Antibody variants against an ArsR family regulator

A binder at this site must cover nonpolar side chains while satisfying the charged groups, hydroxyls and exposed backbone around them. The target is a putative ArsR family transcriptional regulator from Hoyosellaceae, and the site spans two strands, the short loop joining them and neighbouring helices. Every structure and binding outcome here is computed, and none is measured.

Target sequence: MAPAGHQPLTAEEAQSRARTLKALSDPVRLRIASLIASDPRGKVCVCDITPQFSLSQPTISHHLKVLKEAGLLSCERTGTWVYYWIAPGAEPLVSALLGPSAPTVTPDTNCC

Starting antibody Fv: VH: QITLKESGPTLVKPTQTLTLTCTFSGFSLSTEDIDPSWIRQPPGKALEWLASIASNDRPGYNPSLKSRLTVTKDTSKNQVVLTMTNMDPVDTATYYCARMDEEGLDYWGQGTLVTVSS VL: DIQMTQSPSSLSTSVGDRVTITCRASQDIDKFFAWYQQKPGKAPKLLIYDASKLASGVASRFSGSGSGTDFTFTISSLQPEDVATYFCQQDLIVPFTFGQGTKLEIK

In silico complex, binder last:
Amino acid sequence: MAPAGHQPLTAEEAQSRARTLKALSDPVRLRIASLIASDPRGKVCVCDITPQFSLSQPTISHHLKVLKEAGLLSCERTGTWVYYWIAPGAEPLVSALLGPSAPTVTPDTNCC
Amino acid sequence: QITLKESGPTLVKPTQTLTLTCTFSGFSLSTEDIDPSWIRQPPGKALEWLASIASNDRPGYNPSLKSRLTVTKDTSKNQVVLTMTNMDPVDTATYYCARMDEEGLDYWGQGTLVTVSS
Amino acid sequence: DIQMTQSPSSLSTSVGDRVTITCRASQDIDKFFAWYQQKPGKAPKLLIYDASKLASGVASRFSGSGSGTDFTFTISSLQPEDVATYFCQQDLIVPFTFGQGTKLEIK
Repeated sequence: MAPAGHQPLTAEEAQSRARTLKALSDPVRLRIASLIASDPRGKVCVCDITPQFSLSQPTISHHLKVLKEAGLLSCERTGTWVYYWIAPGAEPLVSALLGPSAPTVTPDTNCC
Repeated sequence: QITLKESGPTLVKPTQTLTLTCTFSGFSLSTEDIDPSWIRQPPGKALEWLASIASNDRPGYNPSLKSRLTVTKDTSKNQVVLTMTNMDPVDTATYYCARMDEEGLDYWGQGTLVTVSS
Repeated sequence: DIQMTQSPSSLSTSVGDRVTITCRASQDIDKFFAWYQQKPGKAPKLLIYDASKLASGVASRFSGSGSGTDFTFTISSLQPEDVATYFCQQDLIVPFTFGQGTKLEIK
């Protein structure tokens, strides 16, 4: 999508957007972003994500950090657990890639 | 003034079940977004996290002890209860309740020493 | 389980000195990391959370830094009331694990 005024991206803008796209170009991270974006509560803890994969919690936490550092996720601790949500500035990109909201992902009743 | 107080037995025999109650004062478990937590410390040793219970009543347990632990919350009494089955002398420790919020374990009880011996 | 390794295990220094304690996590825990103070016979007291943020009511001479696996705790000018054992903790990955502690004494 071209911005208003039809200006091309600067080198700096292109580099920033390329880092964001690189973070999503991994199947695990793309599925993680999809799970978070689709959750009706608007945020997801690592314990809701881990059962969806045959990966360890530290590996899932690493993927979440990569997405966060790319500007795709925000996170905050609420009580015991760290929760992640789609960063407000990233929501248009994530929506474009994943399409309209899908049915909710049911979280595991035993969080860790 | 926020306070937390552990209550329960101080001496337990091996194989018995320990039940500890934490009573919260100065805030309400029903209206606050915090997680009551249990931590223990054997004499002279490191702290060990046991369990937490989220504001939505979802419990979390230390995996090495999960089969022996149950945490429950009674918001009408402003209390949280820890049950630990099959006690052994190695479980002798000071048991603390605490609350966990966005800062971490920001308020702790005084702790209660539980001794497990014959 | 994530191991939290503190260094040194004990430290003896003078009032007014700068104190530095380090903690290393066996895996990347981002900034989900805390420092606690514990005096004999007392419950721990939270000093630093999210690696570098000062907890409510804690003196400004305490500070923390780091992310990932390497974390540092500093007391800028040691006071007599700072004699205690200091523990690091990670609070990202279950079970939440604590360091073995650093005992701080005054000469």

Antibody residues are marked heavy or light, and all others belong to the target. Numbering is sequential along each chain and follows no antibody scheme. Each design is made from, and compared with, the best so far, called the reference.

1. The first design has F to V at light position 32, and predicted affinity for the target worsens. In the reference, this CDR-L1 ring rests against V82 on a target strand. With valine, the complex cannot be placed reliably. The short, branched side chain probably fails to reach that surface, and phenylalanine stays.

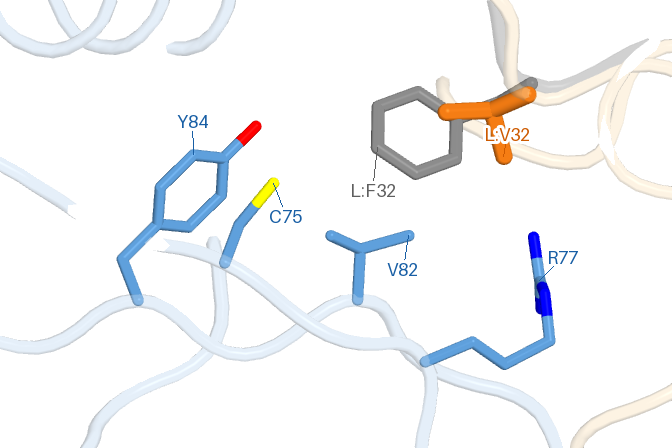
F to V at light 32, with the old side chain gray, the new one orange and target C75, R77, V82 and Y84 blue. Throughout, dashed lines are the polar contacts of just the one model drawn; a bond that most other predictions lack is treated as absent in the text.

2. With D to Y at heavy position 101, binding is predicted to be about as strong as in the reference. The CDR-H3 aspartate only grazes R77 and G79, and tyrosine finds no consistent partner, so neither side chain seems to contribute much. Heavy D33 gains contact with T78, but the reference stands.

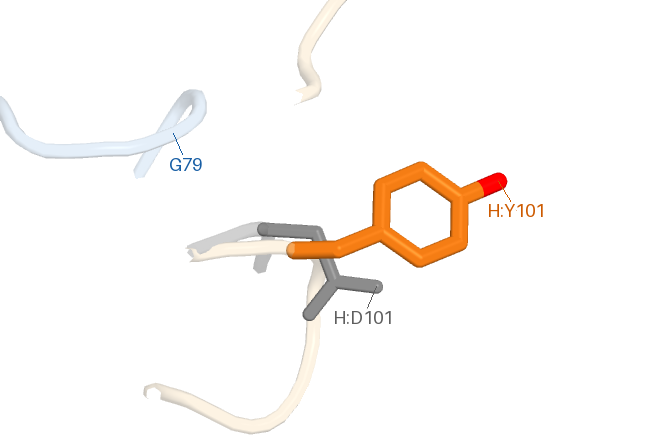
D to Y at heavy 101, with target G79.

3. For V to Y at light position 94, expected affinity is compromised. This CDR-L3 valine lies against W81, while the tyrosine variant has no dependable binding geometry. A large ring may be too bulky beside the target's indole. Valine is retained.

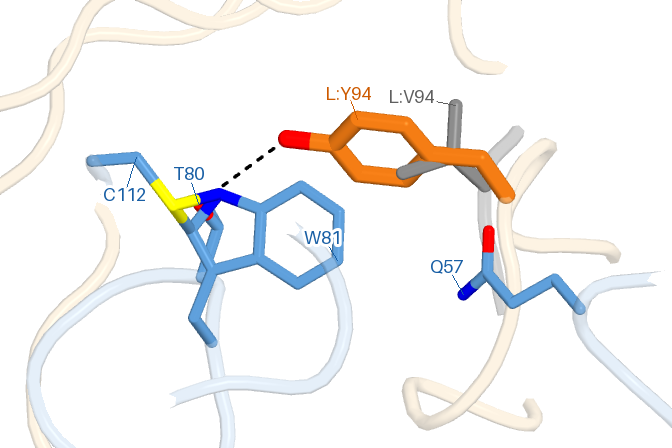
V to Y at light 94, with target Q57, T80, W81 and C112.

4. Next is D to T at heavy position 35, and predicted affinity falls. The CDR-H1 aspartate sits against loop residues G79 and T80, hydrogen bonding to both the backbone and side chain of T80. Threonine leaves the docking uncertain. Shorter and uncharged, it presumably cannot reproduce the carboxylate's hold on the loop, and aspartate stays.

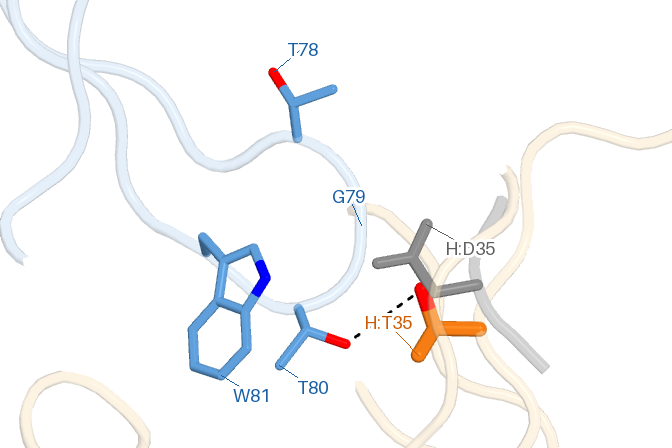
D to T at heavy 35, with target T78, G79, T80 and W81.

5. With E to K at heavy position 102, modelled binding is far stronger than in the reference. The CDR-H3 glutamate merely brushes R77, whereas lysine hydrogen bonds to it through its own backbone. Heavy D33 also settles against T78. Charge attraction to R77 cannot explain this, since it would favor glutamate. More plausibly, removing an acid from an already acidic loop lets the main chain approach. This design becomes the reference.

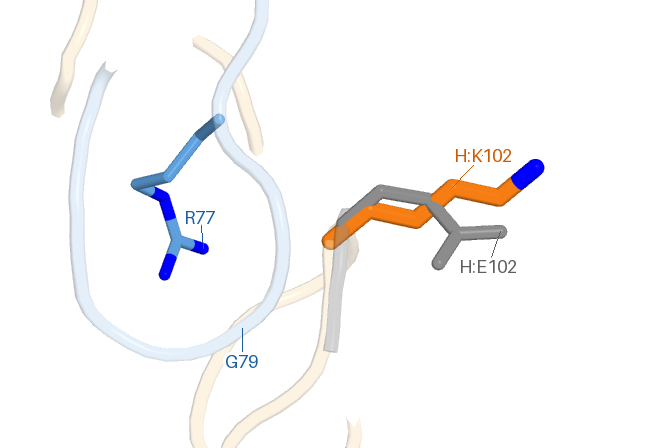
E to K at heavy 102, with target R77 and G79.

6. For L to Y at light position 92, expected affinity is greatly improved. Leucine contacts V82; tyrosine keeps that contact, extends to Y84 and hydrogen bonds to it. A ring tipped with a hydroxyl seems well matched to this partly polar strand surface. Light K31 gains a salt bridge to E76, light F32 meets C75 and heavy M100 meets R77, although light I93 leaves P58 and S61. The tyrosine is carried forward.

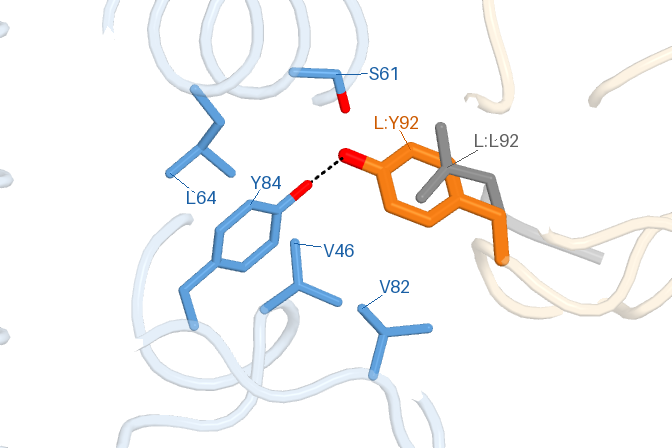
L to Y at light 92, with target V46, S61, L64, V82 and Y84.

7. This design combines D to Q at heavy position 35, K to Y at light 31 and Y to L at light 92. Predicted affinity drops sharply. The replaced residues supply hydrogen bonds to T80, the salt bridge to E76 and the ring contact with Y84, respectively, and no trustworthy complex emerges without them. Designs 4 and 6 cast suspicion on heavy 35 and light 92, but the effects cannot be separated. Nothing is kept.

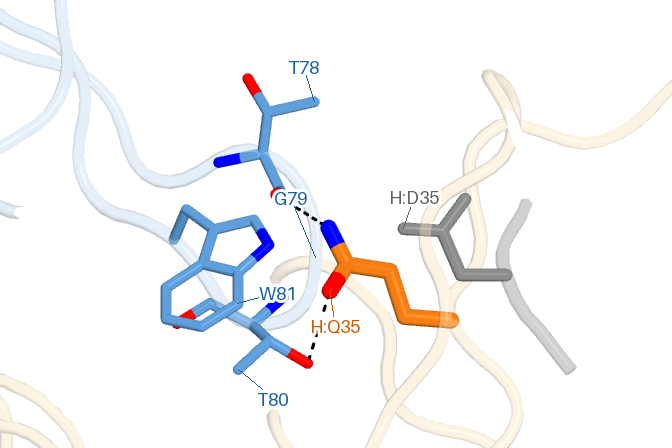
D to Q at heavy 35, with target T78, G79, T80 and W81.

8. With D to G at heavy position 33, computed binding roughly matches the reference. Aspartate lies against T78 and hydrogen bonds to it, while glycine only skims T78 and G79. That bond apparently brings little net benefit, perhaps because water serves the carboxylate equally well. The reference is unchanged.

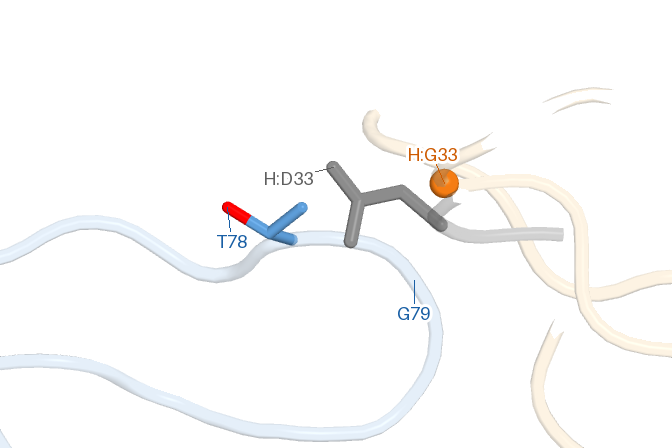
D to G at heavy 33, with target T78 and G79.

9. For P to K at heavy position 59, K to S at heavy 102 and D to H at light 91, expected affinity is essentially unaltered. Heavy 59 trades glancing contact with N110 and C111 for equally faint contact with W81, and serine keeps the backbone bond to R77. Histidine still touches R77 but lacks the salt bridge. Heavy R58 gains W81, while heavy M100 loses R77. Gains and losses may cancel, and the design is not adopted.

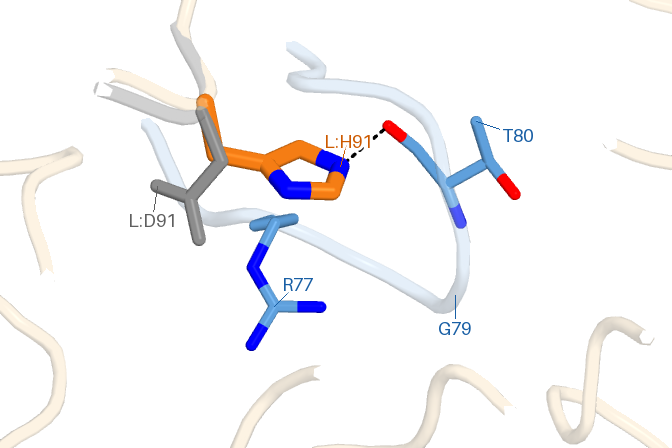
D to H at light 91, with target R77, G79 and T80.

10. Here K to S at heavy position 102 stands alone, and predicted affinity is about maintained. Serine preserves the backbone hydrogen bond to R77, though a main-chain bond with T78 disappears. The gain in design 5 therefore seems to come from removing glutamate more than from adding positive charge. The reference keeps lysine.

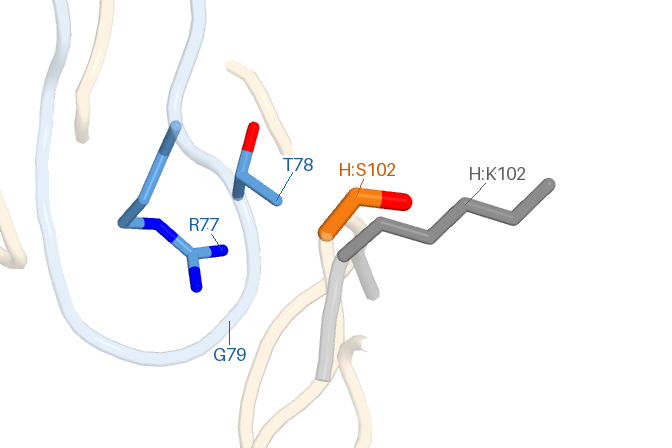
K to S at heavy 102, with target R77, T78 and G79.

11. With D to E at heavy position 35, modelled binding is weaker than in the reference. Glutamate keeps the hydrogen bonds to T80 and touches G79, as does heavy M100, while light Y92 gains a bond to S61. These contacts do not explain the loss. The extra methylene may have to fit at some cost in strain. Aspartate remains.

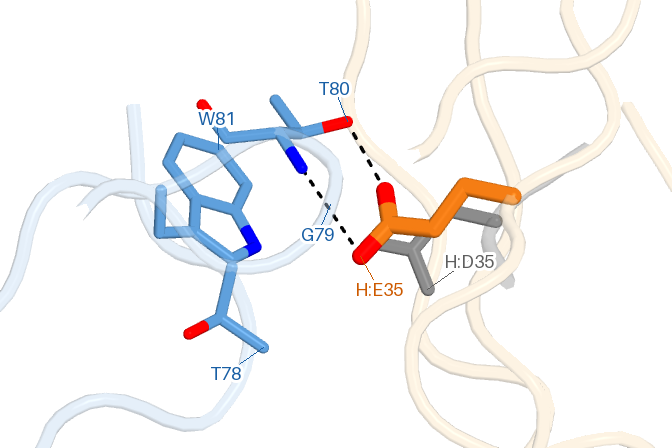
D to E at heavy 35, with target T78, G79, T80 and W81.

12. For K to S at heavy position 102, Y to L at light 92 and I to L at light 93, expected affinity is severely compromised. Serine still bonds to R77, but light 92 loses Y84, light 93 exchanges Q57 for S61, and light K31 and F32 lose E76. Light D50 also moves away from the like charge of E76. Given designs 6 and 10, losing tyrosine is the likeliest cause, although light 93 may contribute. The reference stands.

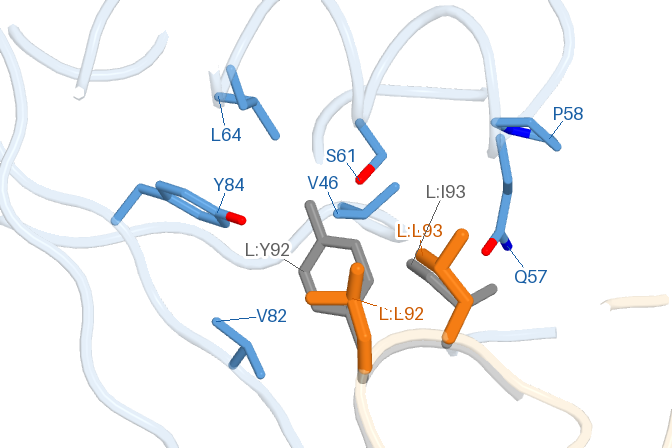
Y to L at light 92 and I to L at light 93, with target residues including V46, Q57, S61, V82 and Y84.

13. This design joins D to G at heavy position 33, P to K at heavy 59 and K to S at heavy 102. Predicted affinity improves. Glycine and the new lysine make only marginal contacts, and serine keeps the backbone bond to R77. Elsewhere, heavy R58 now lies against W81 and hydrogen bonds to Y83, and light Q27 bonds to Q57, while light V94 loses W81. Adding glycine and removing proline may let the heavy loops settle differently, but no single replacement can take the credit. All three enter the reference.

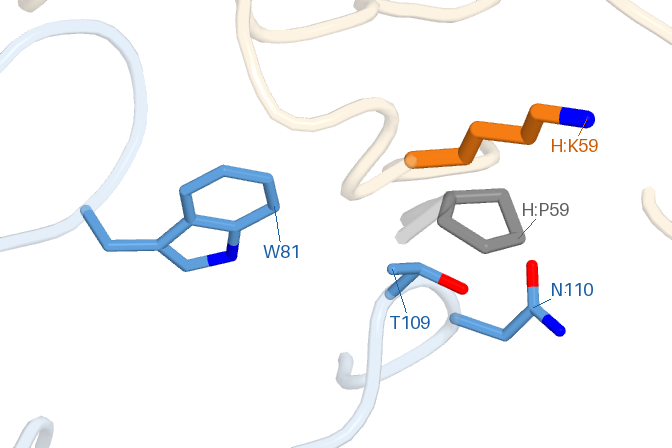
P to K at heavy 59, with target W81, T109 and N110.

14. With S to Q at heavy position 52, computed binding is weaker than in the reference. The CDR-H2 serine fits against T80, and glutamine adds a hydrogen bond there. However, the bonds from heavy R58 to Y83 and light Y92 to S61 disappear, and light Q27 switches from Q57 to S61. The longer side chain may shift the whole interface, so that one local bond comes at the expense of others. Serine stays.

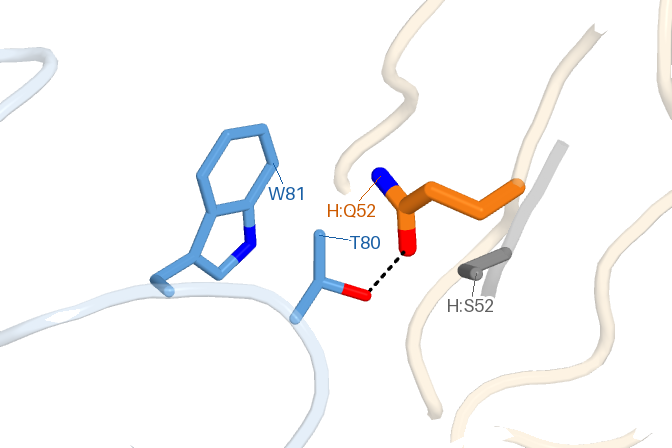
S to Q at heavy 52, with target T80 and W81.

15. For F to L at light position 32, expected affinity is greatly reduced. Phenylalanine spreads across C75, E76, R77 and V82, whereas leucine scarcely reaches V82. Heavy R58 also loses C111. Together with the valine of design 1, this suggests that hydrophobicity alone is insufficient and that the strands need a broad, flat ring. Phenylalanine is retained.

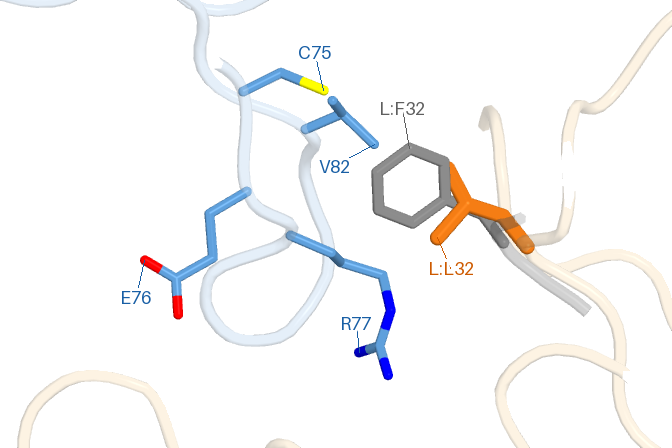
F to L at light 32, with target C75, E76, R77 and V82.

Design 13 is the best overall, with a confidently modelled interface and predicted binding far better than the start's. It carries glycine at heavy 33, lysine at heavy 59, serine at heavy 102 and tyrosine at light 92.

Final antibody Fv: VH: QITLKESGPTLVKPTQTLTLTCTFSGFSLSTEGIDPSWIRQPPGKALEWLASIASNDRKGYNPSLKSRLTVTKDTSKNQVVLTMTNMDPVDTATYYCARMDSEGLDYWGQGTLVTVSS VL: DIQMTQSPSSLSTSVGDRVTITCRASQDIDKFFAWYQQKPGKAPKLLIYDASKLASGVASRFSGSGSGTDFTFTISSLQPEDVATYFCQQDYIVPFTFGQGTKLEIK

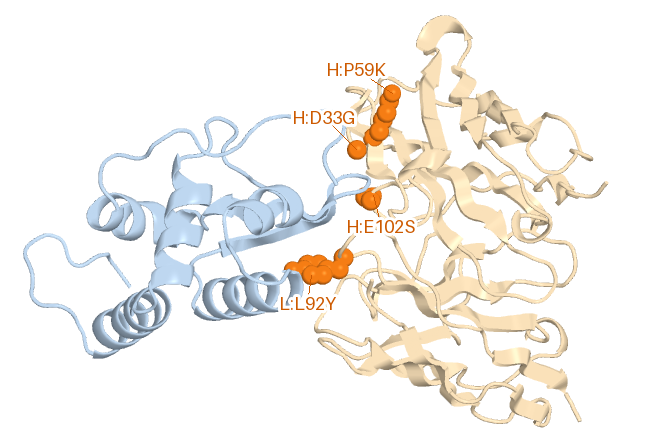
The final complex, with the target pale blue, the antibody pale orange and side chains that differ from the start as orange spheres.

The predictions favor aromatic rings against the target's strands: phenylalanine at light 32 over C75 to R77 and V82, and tyrosine at light 92 reaching V82, Y84 and S61. Around T80 and W81 they favor compact residues, namely aspartate at heavy 35, serine at heavy 52 and valine at light 94. Heavy 102 engages R77 through its backbone and accepts lysine or serine, with serine favored in combination with heavy G33 and K59.

Salt bridges complete the modelled interface, joining heavy R58 to target D48, and light D28, D30 and D91 to target K65, K68 and R77, though none of these positions is tested alone. The predictions argue against glutamate at heavy 102, smaller aliphatic residues in place of either ring, and extra bulk beside the target loop. At heavy 35, even keeping the charge while lengthening the side chain lowers expected affinity.